# Design review: VH and VL against CutA

The target is the divalent-cation tolerance protein CutA from a Myxococcales bacterium.

Target sequence: MRIILSTHPTENAHSFAEQLVNEGLAGCIQVQERATSIYRWQGATHREVESLLTIKTPTEMVSKLRTRFLELHPYEVPEFLPLSVDETLANQTYLDWLRGLDSNTG

Starting antibody, VH and VL: VH: EVQLVESGGGLVQPGGSLRLSCAASGYTLNIGRVNWVRQAPGKGLEWVGWILVDLDFATYAADFKRRFTFSLDTSKSTAYLQMNSLRAEDTAVYYCAKRTNEIKSSHQYFDVWGQGTLVTVSS VL: DIQMTQSPSSLSASVGDRVTITCSASQDIYGNLNWYQQKPGKAPKVLIYFADKLESGVPSRFSGSGSGTDFTLTISSLQPEDFATYYCQQAFNGLYTFGQGTKVEIK

Here is the predicted structure of the unmutated complex.
């Protein structure tokens, strides 16, 4: 199980997230609007408002997710930062749901 | 001033191959995407695909995936389009184009285009 | 794939006329629509981006509108230098599909 930290322009953040979930590439994506990113680019400090994405997906899906993410993402240098999850300490029912195992038991 | 210059166009027989170059000047080709667009004589614009420079990752329009390959030489600030198994319908002016140079922009339009290079595929 | 249908394919108008060109997407593209002008023998040049935003240096007689699947380019008072072909382009799904083009001829 991986958590991917990412961002997206607010205008299309929800539709981008829905597309990835509907294609089966992520179990859940949380969209938080109105984050201010402060960064240096071409010798200047920039301030941009965007949305944060927290993408939750099985580890085996990350490669396919990354490919599709790069195809769809509007940024020149899109953020795609995978984080490990300590599954032994996690809520196992939640992890099963993210993997889609609950669809086979209900 | 940012400029893109295509080269390598010419006359080629059906089934042949040709490599086009897109040389960048006024910036270093080390980040972002290089797009390829073609236009058959008297026809509209057709997007061929792009290559993402820093990840060496490419996306192609469906009709081109098997016959066309993008590559880069970042040391020469040059992108390449390798065309194989050429057909008469591949006759076109081929442009390279770059998107706006903002790393966090939702605005995805092509702000710099080359002048194009003509590829003619005929017997 | 997202298909872009542009209308009309060509038109003739007089200097000073109001000209409209439409572009329809096969699905919602969430405002990710660009308009380009191309003159014979030249590379295309962007006029409007993100449906309604005017590129720097483009005359204010050009404007864009629309949302969802339907978009319009308007030239409020056609000038002789506006003889060109105009293309819409979707930029939503990373596959940058162009419309078929509209040739504008000045009478």
């Amino acid at each position: 199980m991986r958590i991917i930290l990412s961002t997206h322009p607010t205008e299309n953040a929800h539709s981008f997230a829905e597309q990835l979930v509907n294609e089966g590439l992520a179990g859940c994506i949380q969209v938080q609007e109105r984050a201010t990113s402060i960064y240096r680019w071409q010798g200047a400090t920039h301030r941009e408002v965007e949305s944060l994405l927290t993408i939750k997906t099985p580890t085996e899906m990350v490669s396919k997710l990354r490919t599709r993410f790069l195809e769809l993402h509007p940024y020149e240098v899109p953020e795609f930062l995978p984080l490990s999850v300590d599954e032994t300490l996690a809520n196992q029912t939640y992890l099963d749901w993210l993997r889609g195992l609950d669809s086979n038991t209900g | 001033e940012v400029q893109l210059v295509e080269s390598g166009g010419g006359l080629v027989q059906p089934g042949g191959s040709l490599r086009l170059s897109c040389a960048a000047s006024g910036y270093t080709l080390n980040i972002g995407r290089v797009n390829w667009v073609r236009q058959a004589p008297g026809k509209g614009l057709e997007w061929v695909g792009w290559i993402l420079v820093d990840l060496d990752f490419a996306t192609y329009a469906a009709d081109f995936k098997r016959r066309f390959t993008f590559s880069l030489d970042t040391s020469k600030s040059t992108a390449y389009l390798q065309m194989n198994s050429l057909r008469a319908e591949d006759t076109a002016v081929y442009y390279c184009a770059k998107r706006t140079n903002e790393i966090k922009s939702s605005h995805q339009y092509f702000d710099v285009w080359g002048q194009g290079t003509l590829v003619t595929v005929s017997s | 794939d997202i298909q872009m249908t542009q209308s009309p394919s060509s038109l003739s108008a007089s200097v000073g006329d109001r000209v409209t060109i439409t572009c329809s997407a096969s699905q919602d593209i969430y405002g990710n629509l660009n308009w380009y002008q191309q003159k014979p023998g030249k590379a295309p040049k962007v006029l409007i981006y993100f449906a309604d935003k005017l590129e720097s240096g483009v005359p204010s007689r050009f404007s864009g509108s629309g949302s969802g699947t339907d978009f319009t380019l308007t030239i409020s008072s056609l000038q002789p230098e506006d003889f060109a072909t105009y293309y819409c382009q979707q930029a939503f799904n990373g596959l940058y599909t162009f419309g078929q083009g509209t040739k504008v001829e000045i009478k």

Every structure and binding effect below was computed, not measured, and would need experiments to confirm it. Residues are numbered sequentially along each chain.

## H3 beside P9 and P74

The first design carried two swaps in H3 of the heavy chain, VH S106D/Q108L. In the starting antibody, which was the first reference, S106 rested against the target's P9 and Q108 lay against its P74.

From what the model says, S106D/Q108L likely had no effect on binding, and the reference stayed as it was. D106 still sat on P9 and L108 still sat on P74. Contact with these two prolines probably depended little on side-chain polarity, which would fit a neutral result.

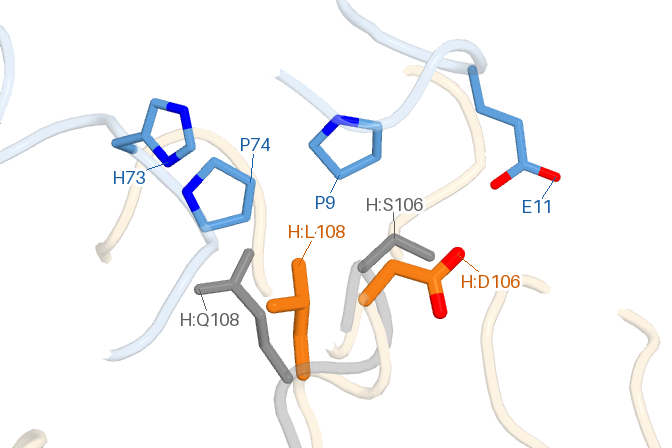
VH S106D and Q108L beside target residues P9, E11, H73 and P74, with old side chains in gray, new ones in orange and the target in blue. Dashes in these pictures mark polar contacts in a single prediction; the text goes by what most predictions agree on, which may be fewer bonds.

## H3 and the light chain around E11

The next design combined VH N101D/S106E with VL Y30K/G94P. VH N101 had only marginal contact with the target's W41 and Q42, while S106 touched P9. In the light chain, Y30 lay against S15 and G94 just reached E71.

The predicted effect of N101D/S106E/Y30K/G94P on binding, judged against the reference, was an improvement, and all four swaps were carried forward. VL K30 now hydrogen-bonded to the backbone of E11 and to N12, and VL P94 met L72 and H73. VH D101 remained marginal. VH E106 kept P9 but sat near E11, a pairing of like charges. The lysine's positive charge probably suited acidic E11, though the four swaps were never separated.

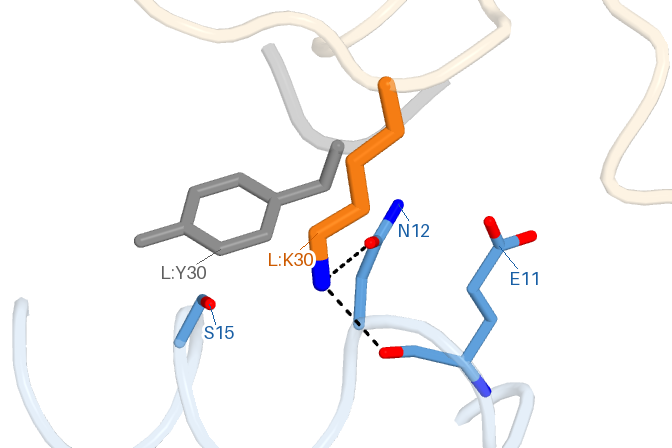
VL Y30K beside target residues E11, N12 and S15.

## H3 across Y39, W41 and V77

Three H3 swaps came next, VH D101M/I103P/S105T. D101 had marginal contact with W41 and Q42. I103 was buried against Y39, W41 and V77, and S105 only grazed P74 and Y75.

For binding to the target, D101M/I103P/S105T was predicted to be beneficial, and the design became the reference. M101 took up contact with V77. P103 kept Y39 and W41, and its backbone hydrogen-bonded to Y39. T105 reached E48. Nonpolar M101 was likely a better neighbor for V77 than a charged aspartate, but the gain belongs to the three swaps together.

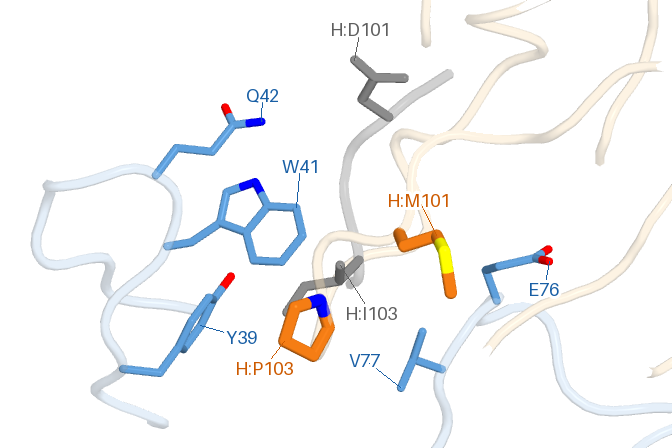
VH I103P and D101M beside target residues Y39, W41, Q42, E76 and V77.

The following design joined an H2 swap to two in H3, VH L55F/M101D/T105S. L55 touched R66 and L70, M101 touched V77, and T105 touched E48. The two H3 swaps restored residues from earlier designs.

L55F/M101D/T105S may render the binder, relative to the reference, less potent at binding the target, according to the prediction; the swaps were dropped. F55 kept R66 and L70 and added P78, so the larger ring did find contact. D101, however, lay near E76, and S105 was back to grazing P74 and Y75. Like charges at D101 and E76 probably counted against the design.

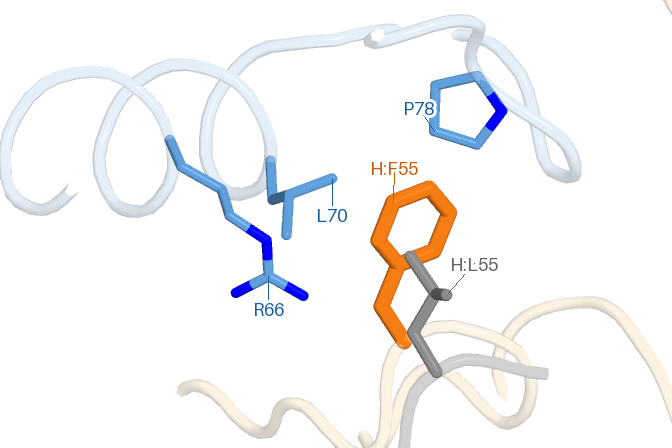
VH L55F beside target residues R66, L70 and P78, with the old binder laid onto the new pose.

## H1 and H2 beside E76 and L70

Attention then moved to VH R33S/L52R/T59S. R33, in H1, formed a salt bridge with E76, and its side chain hydrogen-bonded to the backbone of L70. Its own backbone also hydrogen-bonded to E76. In H2, L52 covered L70 and T59 was at the margin of E71.

From what the model says, R33S/L52R/T59S likely diminished binding by a wide margin, and the reference was kept. S33 retained only the backbone hydrogen bond to E76. R52 left L70 and instead contacted E76 and P78, while S59 was as marginal as T59. The likeliest cost was the salt bridge, which neutral serine cannot make; the new arginine at 52 did not make up for it.

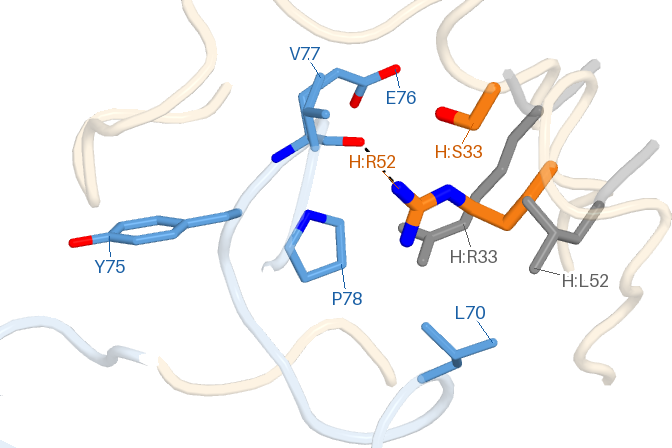
VH R33S and L52R beside target residues L70, Y75, E76, V77 and P78.

Another design changed VH L52Q/F57L/E102Y. L52 covered L70, and F57 lay on T67 and E71. E102, in H3, hydrogen-bonded to Y39 and H46 and touched W41, despite having the like-charged E48 close by.

The predicted effect of L52Q/F57L/E102Y on binding, judged against the reference, was a large reduction, so none of it was kept. The model could not place this design reliably on the target. There are therefore no new contacts to explain the loss or to divide it among the three positions.

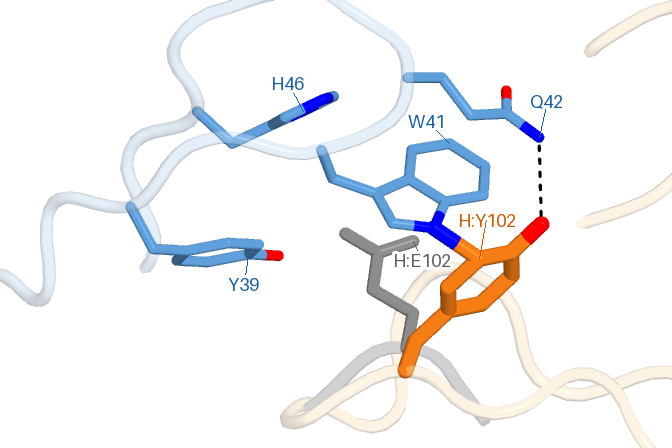
VH E102Y beside target residues Y39, W41, Q42 and H46.

## H1 and H3 between E76 and E48

Serine returned at position 33 in VH R33S/P103E/E106K. R33 still held E76 by a salt bridge, P103 sat on Y39 and W41, and E106 touched P9 and Y75.

For binding to the target, R33S/P103E/E106K was predicted to be detrimental, and the reference stood. The whole pose shifted. S33 kept contact with E76, including a hydrogen bond, but without the salt bridge. E103 moved to H46 with like-charged E48 nearby, and K106 had no lasting contact. Placing an acid near E48 was probably unfavorable, although the shifted pose blurs each swap's share.

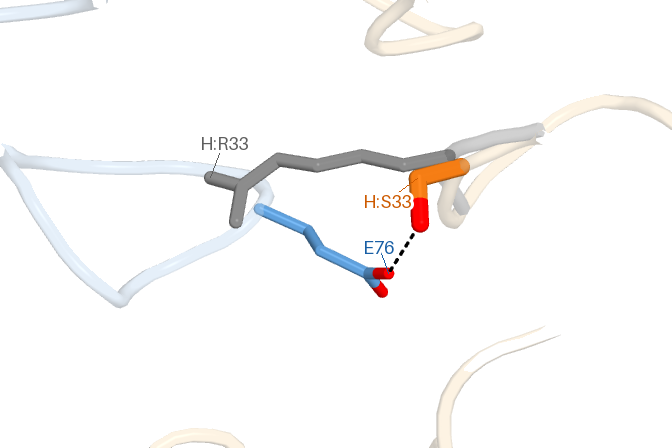
VH R33S beside target residue E76, with the old binder laid onto the new pose.

Four swaps followed, VH G32K/E102A/E106K/Q108F. G32 was at the edge of E76. E102 held its hydrogen bonds to Y39 and H46, E106 touched P9 and Y75, and the Q108 side chain hydrogen-bonded to the backbone of E76.

G32K/E102A/E106K/Q108F may render the binder, relative to the reference, far less potent at binding the target, by the model's estimate. It was set aside. K32 gained contact with E76, K106 kept P9, and F108 covered P74 and Y75. A102 was left with W41 alone. Alanine's side chain cannot hydrogen-bond, so losing the links to Y39 and H46 is a plausible part of the cost.

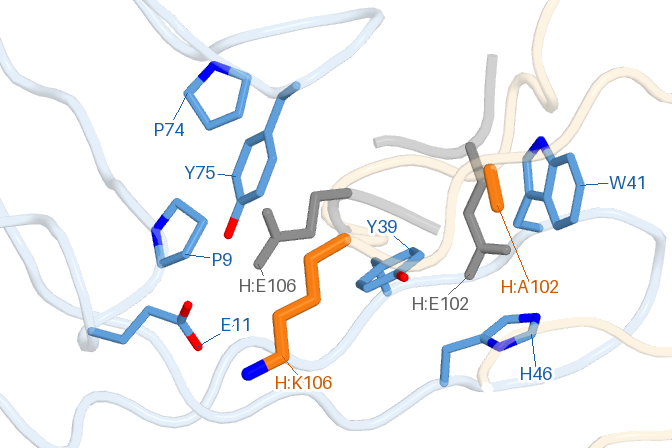
VH E102A and E106K beside target residues P9, E11, Y39, W41, H46, P74 and Y75.

A smaller change at the same glutamate came with VH E102D/T105V. E102 had the contacts just described, and T105 lay against E48.

From what the model says, E102D/T105V likely diminished binding, again by a wide margin, and the reference did not change. No dependable pose came out, so the contacts cannot say why. Aspartate keeps the negative charge on a shorter side chain, so charge alone may not be enough at 102, but T105V shares the result.

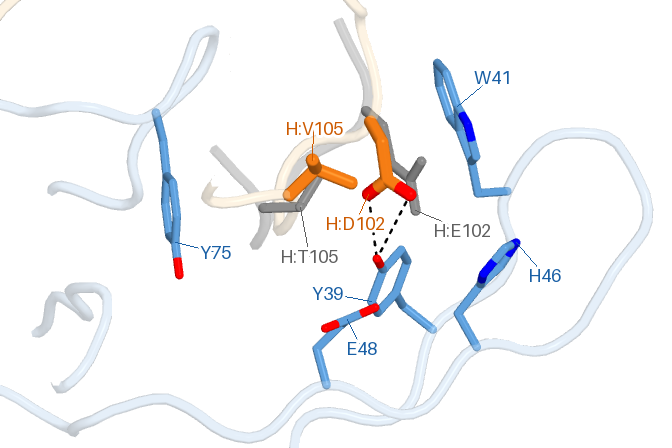
VH E102D and T105V beside target residues Y39, W41, H46, E48 and Y75.

## K104 between E50 and E79

The next design paired two H2 swaps with one in H3, VH L52I/T59I/K104N. L52 covered L70, and T59 was marginal at E71. K104 formed salt bridges with E50 and E79, touched S37 and Y39, and hydrogen-bonded to Y75 through its backbone.

The predicted effect of L52I/T59I/K104N on binding, judged against the reference, was neutral, and the reference was retained. N104 kept S37 and Y39 and hydrogen-bonded to E50, but lost both salt bridges. I52 was only marginal at L70, and I59 had no steady contact. Elsewhere, VH D54 gained a salt bridge with R66. That opposite-charge pair may have offset some of what was lost.

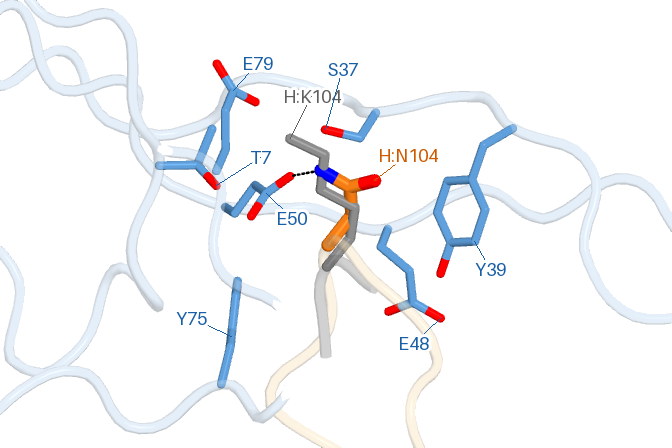
VH K104N beside target residues T7, S37, Y39, E48, E50, Y75 and E79.

Position 104 changed again in VH K104R/T105Y with VL F92L. K104 had its two salt bridges, T105 touched E48, and VL F92 was marginal at N12.

For binding to the target, K104R/T105Y/F92L was predicted to be strongly detrimental, and it was not carried forward. R104 kept the salt bridge to E50 but not the one to E79. Y105 lost E48 and only skimmed Y75, while VL L92 was as marginal as before. The bulk of tyrosine may have suited position 105 poorly, but no design isolated it.

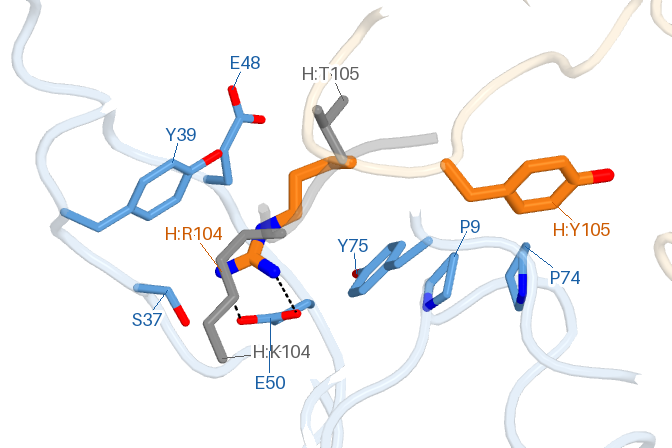
VH K104R and T105Y beside target residues P9, S37, Y39, E48, E50, P74 and Y75.

## H2 facing E71

One swap in each chain followed, VH F57K with VL E55Q. VH F57 lay against T67 and E71. VL E55 had no steady contact with the target.

F57K/E55Q may render the binder, relative to the reference, more potent at binding the target, the model predicted, and both swaps were kept. K57 formed a salt bridge with E71, and D54 now paired with R66. VL Q55 still touched nothing steadily. Lysine's positive charge opposite acidic E71 is the likeliest reason for the gain.

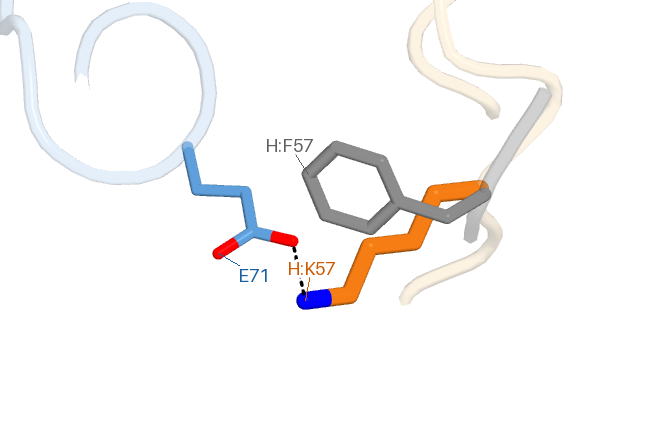
VH F57K beside target residue E71, with the old binder laid onto the new pose.

## H3 from V77 to P9

Next came VH M101F/E106D with VL N32H. M101 touched V77, and E106 touched P9 and Y75. VL N32 had no steady contact.

From what the model says, M101F/E106D/N32H likely enhanced binding, and the design became the reference. F101 covered both E76 and V77, and D106 contacted P9, P74 and Y75. VL H32 remained without steady contact. Phenylalanine's larger nonpolar surface probably suited V77, although E106D may have contributed too.

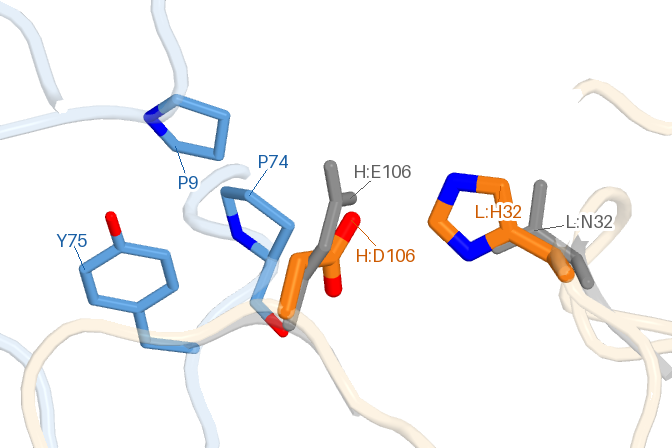
VH E106D and VL N32H near target residues P9, P74 and Y75.

Four positions then changed together, VH R33N/P103R/T105D/Q108N. R33 held its salt bridge with E76, P103 sat on Y39 and W41, T105 touched E48, and the Q108 side chain hydrogen-bonded to the backbone of P74.

The predicted effect of R33N/P103R/T105D/Q108N on binding, judged against the reference, was a large reduction, and the reference held. The model found no pose it could trust. Neutral asparagine cannot replace the R33 salt bridge, which may be part of the loss, but the contacts cannot apportion it.

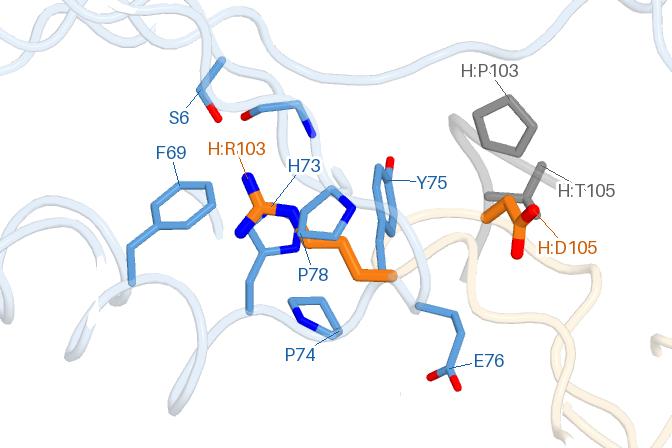
VH P103R and T105D near target residues S6, F69, H73, P74, Y75, E76, P78 and E79, with the variant laid onto the earlier design's pose.

## H2 along R66, L70 and E71

VH D54V/K57F altered both charged residues in H2. D54 paired with R66 and touched L70, and K57 paired with E71.

For binding to the target, D54V/K57F was predicted to be strongly detrimental, and the reference was unchanged. V54 was left at the margin of R66 and L70, and F57 had no steady contact. Both salt bridges were gone, which is the likely reason, though the swaps were not tested apart.

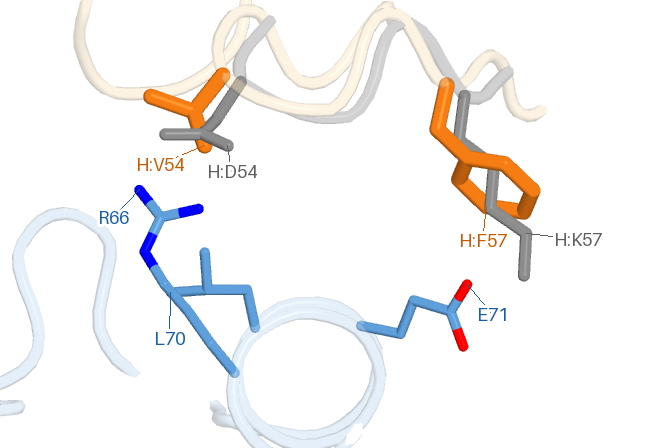
VH D54V and K57F beside target residues R66, L70 and E71.

## The overall best design

The best design was the one that introduced VH M101F/E106D with VL N32H on top of the earlier kept swaps. It was predicted to bind far better than the starting antibody.

Best design, VH and VL: VH: EVQLVESGGGLVQPGGSLRLSCAASGYTLNIGRVNWVRQAPGKGLEWVGWILVDLDKATYAADFKRRFTFSLDTSKSTAYLQMNSLRAEDTAVYYCAKRTFEPKTDHQYFDVWGQGTLVTVSS VL: DIQMTQSPSSLSASVGDRVTITCSASQDIKGHLNWYQQKPGKAPKVLIYFADKLQSGVPSRFSGSGSGTDFTLTISSLQPEDFATYYCQQAFNPLYTFGQGTKVEIK

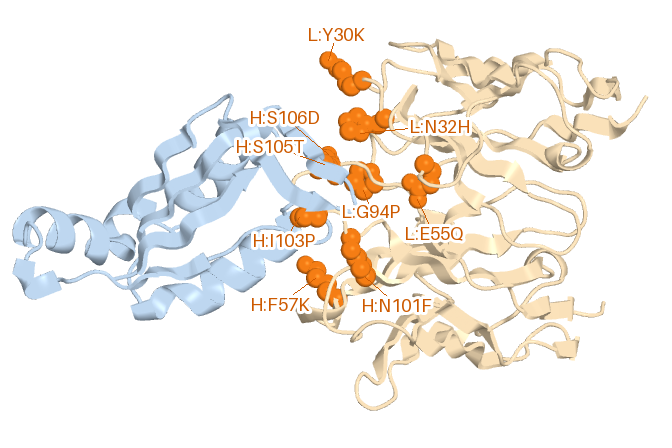
The whole final complex, with the target in pale blue, the binder in pale orange and the side chains that differ from the start as orange spheres.

## What this target wants from a binder

The predictions favor a heavy chain that answers the target's charges. In H1, R33 suits E76; every design with serine or asparagine there fared worse, always alongside other swaps. In H2, D54 opposite R66 and K57 opposite E71 look worth keeping. Position 52 accepted leucine and, in a neutral design, isoleucine, while designs with arginine or glutamine did badly.

In H3, the predictions favor a nonpolar side chain at 101 beside V77, with phenylalanine in the best design. They also favor E102 near Y39 and H46, and P103 on Y39 and W41. Designs with a charged residue at 103 lost ground. T105 looks better than the bulkier, acidic or nonpolar residues tried, though never tested alone. At 106, acids appeared in the improved designs and lysine only in weaker ones, for reasons the contacts leave unclear. K104 makes many contacts, yet asparagine was tolerated there. Q108 is best left alone: leucine was neutral, and phenylalanine and asparagine appeared only in poor designs.

The light chain made no steady contacts in the best design, so its swaps teach less. The main things to avoid are acids near E48 or E76 and the loss of the salt bridges to E76, R66 and E71.